# Designing a minibinder against an Ancylobacter ProQ/FINO family protein

Target sequence: MSETAPSPVVQDPAVLERRRRAQRKRDRKRAMVVRDILAERFPRCFMPKGEPKLPLKIGIYNDIKAAAPDIGGRRLFLALRDYTTGGTYLAAMREGADRIGLDGWPDGKVSAEQAADAQRRLRGKSRRISRDNVDDQDRAA

Starting binder sequence: MKEVLEEIEEFIDAYEDYAYDENDEKLVKLLKELKEAVEKGDKEKIKKVKKDIKKLLEKMSKDDVQDREPFDELLSKI

A model of the two together, with the target as the first chain:
Amino acid sequence: MSETAPSPVVQDPAVLERRRRAQRKRDRKRAMVVRDILAERFPRCFMPKGEPKLPLKIGIYNDIKAAAPDIGGRRLFLALRDYTTGGTYLAAMREGADRIGLDGWPDGKVSAEQAADAQRRLRGKSRRISRDNVDDQDRAA
Amino acid sequence: MKEVLEEIEEFIDAYEDYAYDENDEKLVKLLKELKEAVEKGDKEKIKKVKKDIKKLLEKMSKDDVQDREPFDELLSKI
């Protein structure tokens, strides 16, 4: 008996949310792997998690793709997003601070607007981290 | 197109985890609309949503611009 293909089905919101949460956990794990690789391969530019960071050169995504093509663009995006949204990176985004290229040399500066945005994001990150910690504690049982 | 849908989902997830402000939340909403339009093959909606995403990214370009290049790559595939 040949079944008629079912209409597109709107997934249960609870099921969709669990899938998204699991995907976020995988993406964070993937991001940390690549961040460790970046800190190992480009130690003058990328610092390990929790250590003081340096602002990155604008355009560093394409520089990394050229210098380390074995890192896929998707993995690199997730790693750079995770790195540049971290509190130690945002704290380094001070007006007039040098941006650092892969070789450790200065290339560009942090503008006043970029520094102001980094401070705003740092304040918002504190609120987000508090919510995430509560969720994690709820799952720890 | 399945690979593209997975990439869109990864961008959504990256921004939902680290959404700091109203613009990040708007970007997530637009990315979800883009995913739905691509799933349905709605070419007019895809074109419109891509344009809206580009406008929002231009507005956000005063921030750290490290995100711009990956978005340009994603949107070029769609």

Every structure and binding outcome here is computed, and none has been measured.

## Alanine 14 to tyrosine, glutamate 16 to asparagine

Were the binder to carry these substitutions, how would it fare against the starting sequence?

Prediction: Likely far worse. In the binder's first helix, Ala14 rests on target Phe77 and Glu16 pairs with target Arg24. The candidate has no reliable bound arrangement, perhaps through crowding, the lost charge or both.

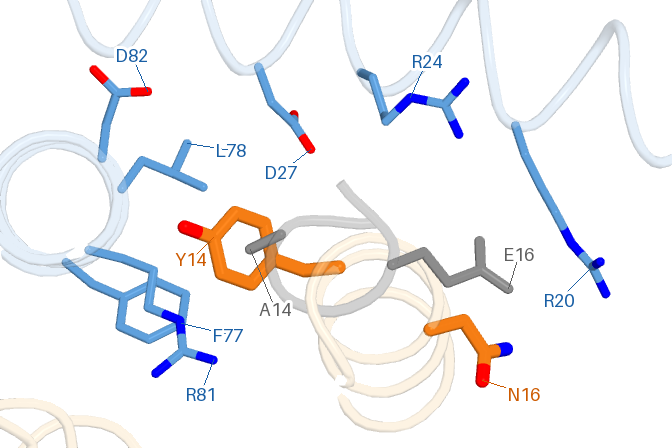
Alanine 14 to tyrosine and glutamate 16 to asparagine near target Arg24 and Phe77, with old side chains gray, new ones orange and target residues blue. Here and below, any dashes link polar atoms that lie close in one sampled model; some don't hold up in repeat predictions, and the text doesn't count them.

## Aspartate 17 to glutamate, lysine 62 to glycine

How does this pair look for binding?

Prediction: Promising; binding improves. The longer Glu17 keeps a salt bridge to target Arg28 but gives up Arg24. Binder position 62 only grazes the target either way, while neighboring Asp63 escapes repulsion from target Asp117 and hydrogen-bonds to Tyr89. This becomes the parent sequence, the design the next candidate builds on.

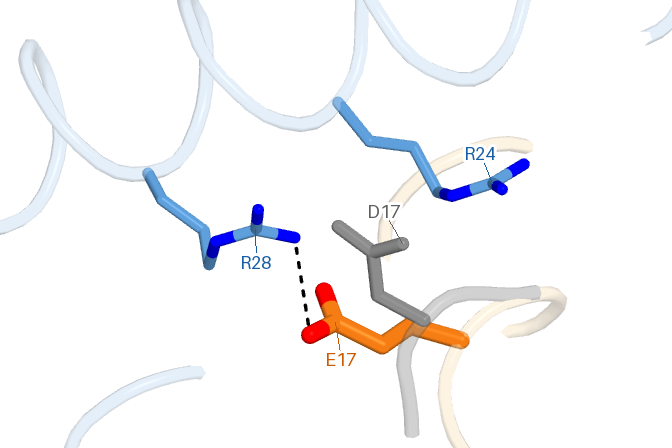
Aspartate 17 to glutamate beside target Arg24 and Arg28.

## Glutamate 17 to lysine, aspartate 64 to methionine, glutamate 69 to methionine, proline 70 to alanine

Does this candidate bind more tightly or more loosely than the parent sequence?

Prediction: More loosely. Lys17 cannot pair with target Arg28, and Met64 forfeits salt bridges to Arg81 and Arg121. Met69 loses hydrogen bonds to target Asn62, while Ala70 preserves proline's contacts. Shedding three acids against a basic surface may be too costly.

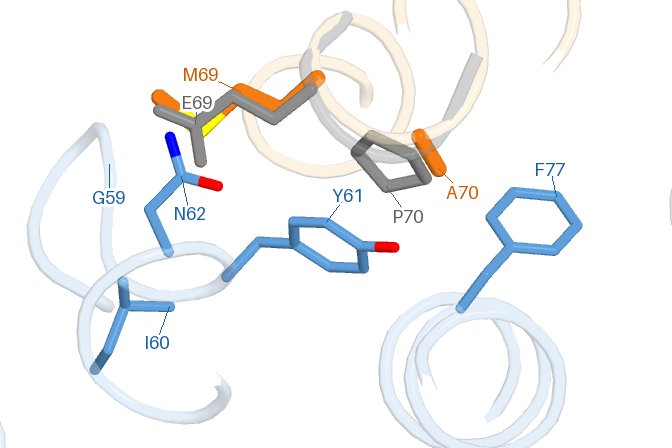
Glutamate 69 to methionine and proline 70 to alanine near target Tyr61, Asn62 and Phe77.

## Alanine 14 to phenylalanine, tyrosine 20 to phenylalanine

Are these substitutions enhancing, neutral or detrimental for affinity?

Prediction: Strongly detrimental, with no dependable complex. Binder Tyr20 lies against target Arg121, Gly124 and Lys125 and hydrogen-bonds to Arg128, which phenylalanine's ring cannot do. A second setback involving a ring at binder position 14 also suggests limited room there.

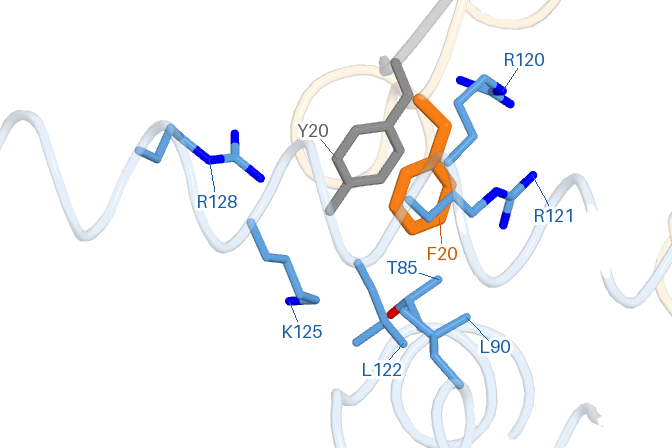
Tyrosine 20 to phenylalanine, overlaid on the parent's pose, near target Arg121, Lys125 and Arg128.

## Phenylalanine 11 to histidine, aspartate 21 to asparagine

Which direction does affinity move with this pair?

Prediction: Sharply downward. Binder Phe11 packs against target Phe77, and histidine may suit that spot less well. Asn21 should relieve repulsion from target Asp117, but with no credible docking, contacts cannot explain the drop.

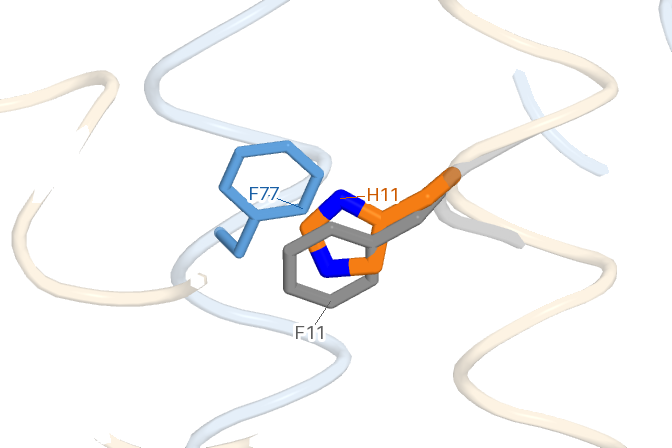
Phenylalanine 11 to histidine, overlaid on the parent's pose, beside target Phe77.

## Phenylalanine 11 to tyrosine, tyrosine 18 to lysine

How would a binder with these substitutions fare against the parent sequence?

Prediction: Likely better. Tyr11 retains the contact with target Phe77. In the binder's loop, Tyr18 merely leaned on target Thr85, whereas Lys18 hydrogen-bonds to it and forms a salt bridge with Asp82. That may outweigh the nearby positive charge of target Lys125. Both substitutions carry forward.

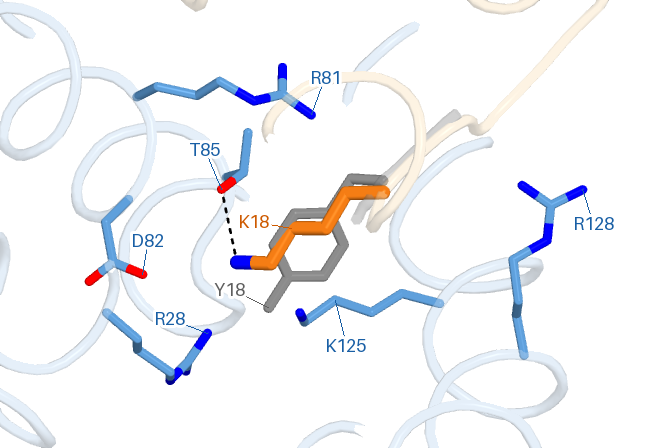
Tyrosine 18 to lysine among target Arg81, Asp82, Thr85 and Lys125.

## Tyrosine 15 to aspartate, glutamate 69 to asparagine

What is the outlook for binding with this pair?

Prediction: Very poor, and no convincing complex emerges. Binder Tyr15 spans target Phe77 and Arg81, a surface that short, charged aspartate probably cannot cover. Glu69, in the binder's last helix, had rested on target Tyr61 and Asn62.

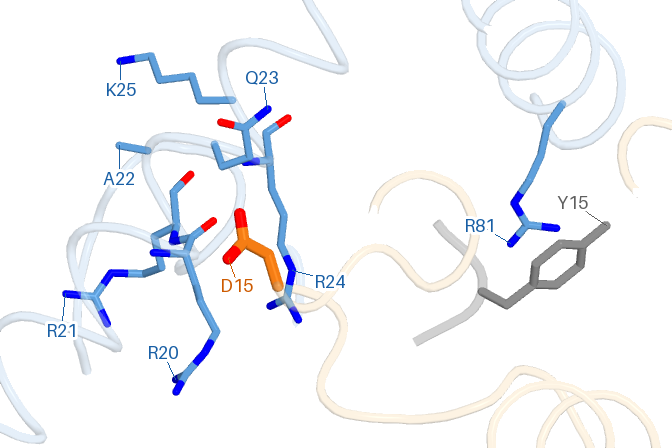
Tyrosine 15 to aspartate, overlaid on the parent's pose, with target Arg24 and Arg81.

## Aspartate 13 to asparagine, glutamate 17 to aspartate, aspartate 21 to threonine, glutamate 69 to alanine

Is this candidate's grip tighter or looser than the parent's?

Prediction: Tighter. Asn13 and Thr21 remove negative charges near target Asp27 and Asp117 respectively, and Thr21 settles against Arg121. Glu17 had drifted to the fringe of target Arg28, but the restored Asp17 bridges both Arg24 and Arg28. Ala69 still touches target Tyr61. Better charge matching is a plausible cause, and all four are kept.

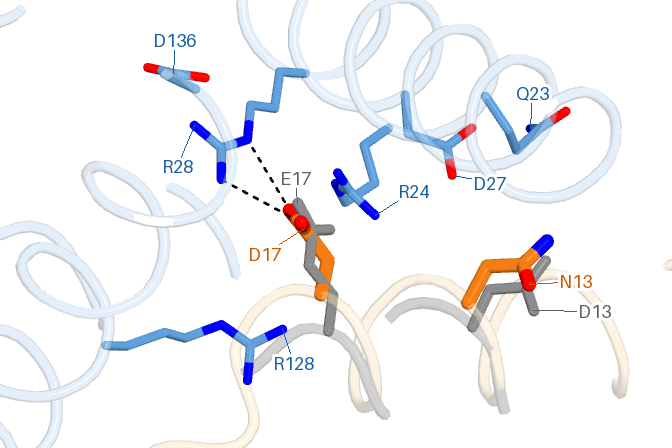
Glutamate 17 to aspartate and aspartate 13 to asparagine near target Arg24, Asp27 and Arg28.

## Glutamate 6 to tryptophan, tyrosine 15 to aspartate

Do these substitutions enhance affinity, harm it or leave it alone?

Prediction: They harm it badly. Glu6 only brushed target Arg74, and Trp6 finds no lasting partner. Asp15 gains a salt bridge to target Arg81 but abandons Phe77, while binder residues 14 and 18 lose backbone hydrogen bonds with Arg81. The new charge pair apparently cannot compensate.

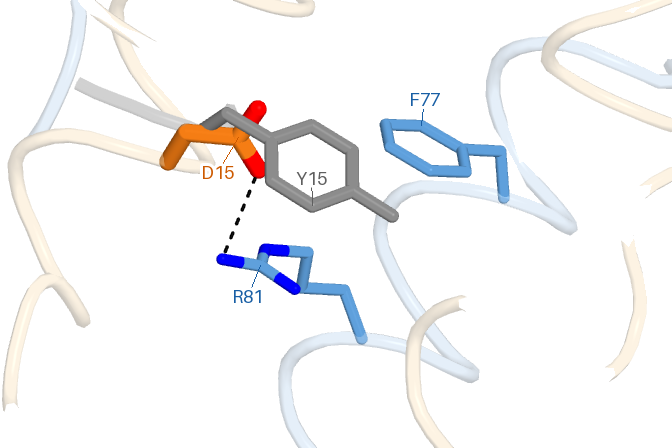
Tyrosine 15 to aspartate beside target Phe77 and Arg81.

## Tyrosine 15 to glutamine, aspartate 67 to threonine, phenylalanine 71 to methionine, glutamate 73 to arginine

Which way does affinity go with these four?

Prediction: It stays about level. Gln15 leaves target Phe77 but hydrogen-bonds to Arg81. Thr67 trades hydrogen bonds with the target backbone for packing against Phe77, Leu80 and Arg81, possibly covering for the missing tyrosine. Arg73 loses target Tyr61 and Lys65, and neither residue at 71 makes steady contact. The parent sequence stays.

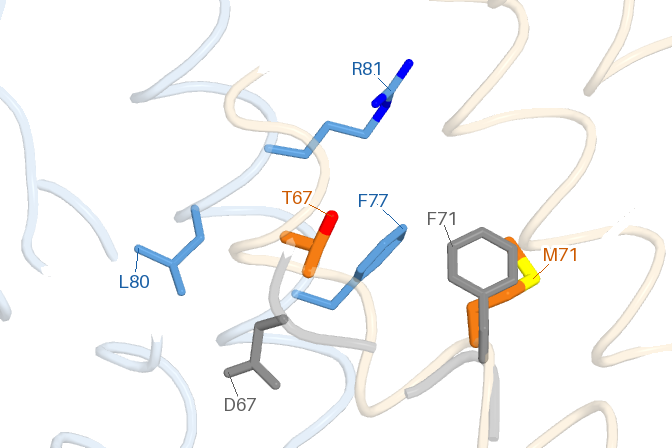
Aspartate 67 to threonine and phenylalanine 71 to methionine near target Phe77, Leu80 and Arg81, with the parent overlaid on the new pose.

## Tyrosine 11 to lysine, alanine 19 to valine

Were the binder to carry this pair, how would it compare?

Prediction: Likely on par with the parent, which is retained. Lys11 still lies against target Phe77, so a ring seems optional here. Val19 adds a backbone hydrogen bond with target Arg128, but binder Tyr20 loses its packing on that arginine.

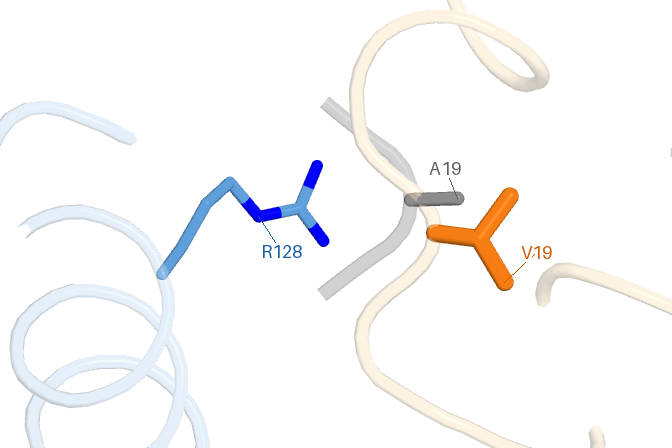
Alanine 19 to valine beside target Arg128.

## Glutamate 7 to glutamine, proline 70 to alanine

How do these substitutions look for binding?

Prediction: Unremarkable, with binding about unchanged. Gln7 rests on target Arg74 as glutamate did, and Ala70 takes over proline's contacts with target Tyr61 and Phe77. The candidate is set aside.

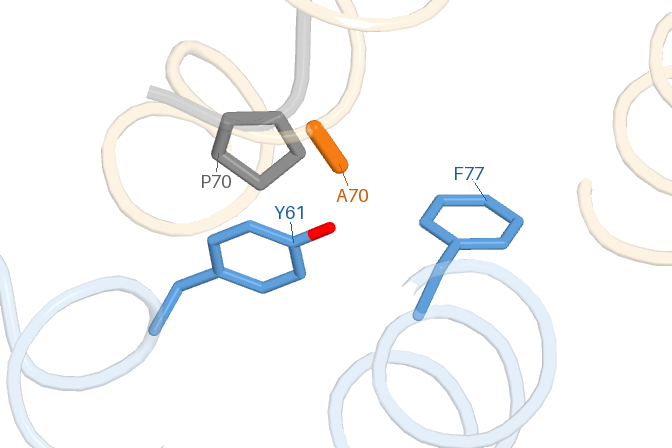
Proline 70 to alanine against target Tyr61 and Phe77.

## Aspartate 64 to glutamate, valine 65 to threonine

Does this pair tighten or loosen binding?

Prediction: It tightens binding. In the binder's later loop, Glu64 keeps the salt bridge to target Arg81 but loses Arg121 and Thr85. Neither valine nor threonine at 65 touches the target consistently. The contacts do not explain the gain, but this is the new parent sequence.

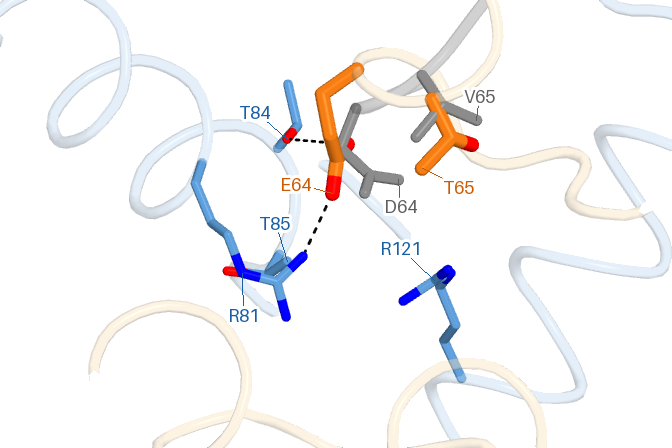
Aspartate 64 to glutamate and valine 65 to threonine near target Arg81, Thr85 and Arg121.

## Alanine 14 to glycine, tyrosine 20 to arginine

Is the effect on affinity enhancing, neutral or detrimental?

Prediction: Severely detrimental. Gly14 lacks the methyl group that met target Phe77, and glycine tends to destabilize helices. Binder Arg20 replaces tyrosine's broad contact with a positive charge against target Lys125. Either could be responsible.

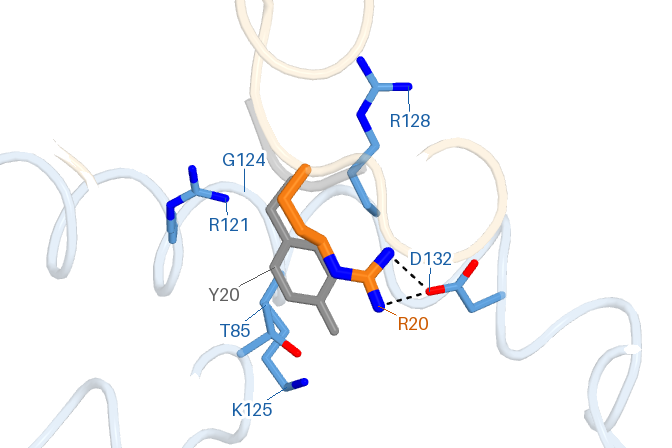
Tyrosine 20 to arginine near target Arg121, Gly124, Lys125 and Arg128.

## Glutamate 7 to glutamine, glutamate 64 to alanine

Where does affinity head with these substitutions?

Prediction: Upward. Gln7 again stays on target Arg74. Ala64 gives up target Arg81 and nestles against Met93, Asp117 and Ala118, where a small, uncharged side chain plausibly fits better. Binder Asp24 now pairs with Arg81, and binder Ser61 and Gly62 hydrogen-bond with target Gln114. Both substitutions are kept.

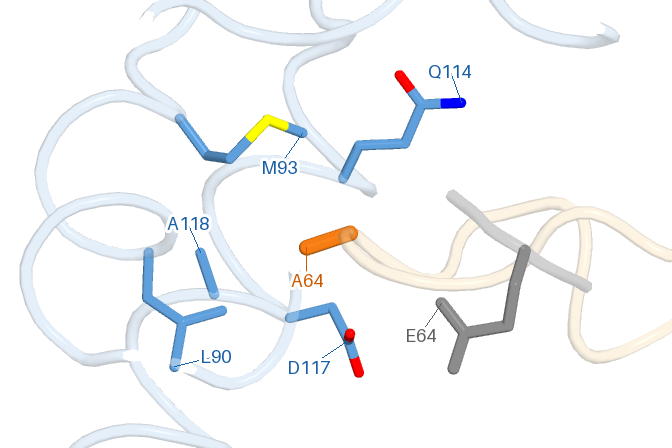
Glutamate 64 to alanine near target Met93, Asp117 and Ala118, with the parent overlaid on the new pose.

## Asparagine 13 to serine, lysine 18 to arginine

How would this candidate fare against the parent sequence?

Prediction: Likely worse. Ser13 gains a hydrogen bond to target Asp27. Arg18 keeps lysine's partners but approaches the positive charges of target Arg28 and Lys125. That repulsion may contribute, as may the loss of the binder's Asp24 salt bridge to Arg81 and its bonds to Gln114.

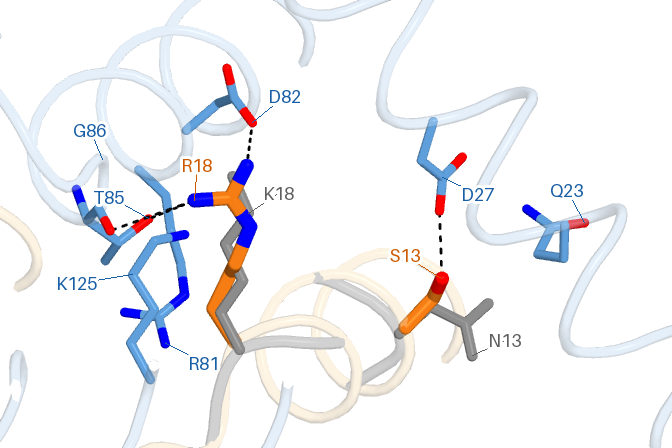
Lysine 18 to arginine and asparagine 13 to serine near target Asp27, Asp82, Thr85 and Lys125.

## What this target wants from a binder

The best design is the candidate that introduced alanine 64. It has a confidently modelled interface and is predicted to bind far better than the start.

Final sequence: MKEVLEQIEEYINAYEDKAYTENDEKLVKLLKELKEAVEKGDKEKIKKVKKDIKKLLEKMSGDATQDRAPFDELLSKI

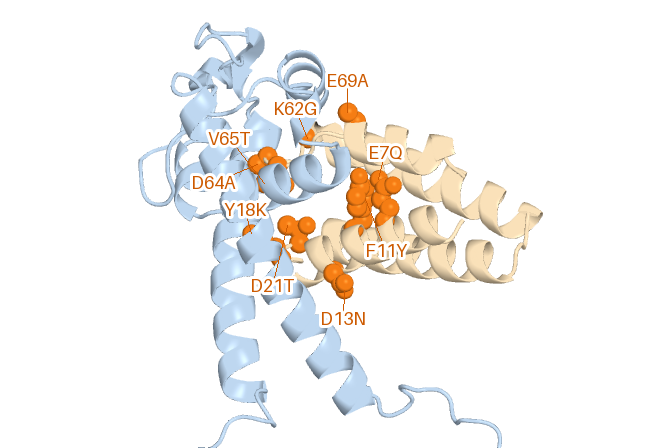
The final complex, with the target pale blue, the binder pale orange and side chains that differ from the start as orange spheres.

The predictions favor covering target Phe77 with binder Tyr11, Ala14, Tyr15 and Pro70, and laying Tyr20 along target Arg121 to Arg128. Positions 11 and 70 show some tolerance, accepting lysine and alanine respectively.

They also favor locally matched charges: binder Glu16 and Asp17 at the target's Arg24 and Arg28 patch, Lys18 at target Asp82, and neutral residues at binder positions 13 and 21, which began near target acids. In the later loop, a small alanine at 64 suits target Met93 and Ala118.

The predictions discourage rings or glycine at binder position 14, aspartate at 15, replacing Tyr20, and lysine at 17 or arginine at 18 near the target's basic residues. Because every candidate combines substitutions, each of these preferences remains an inference.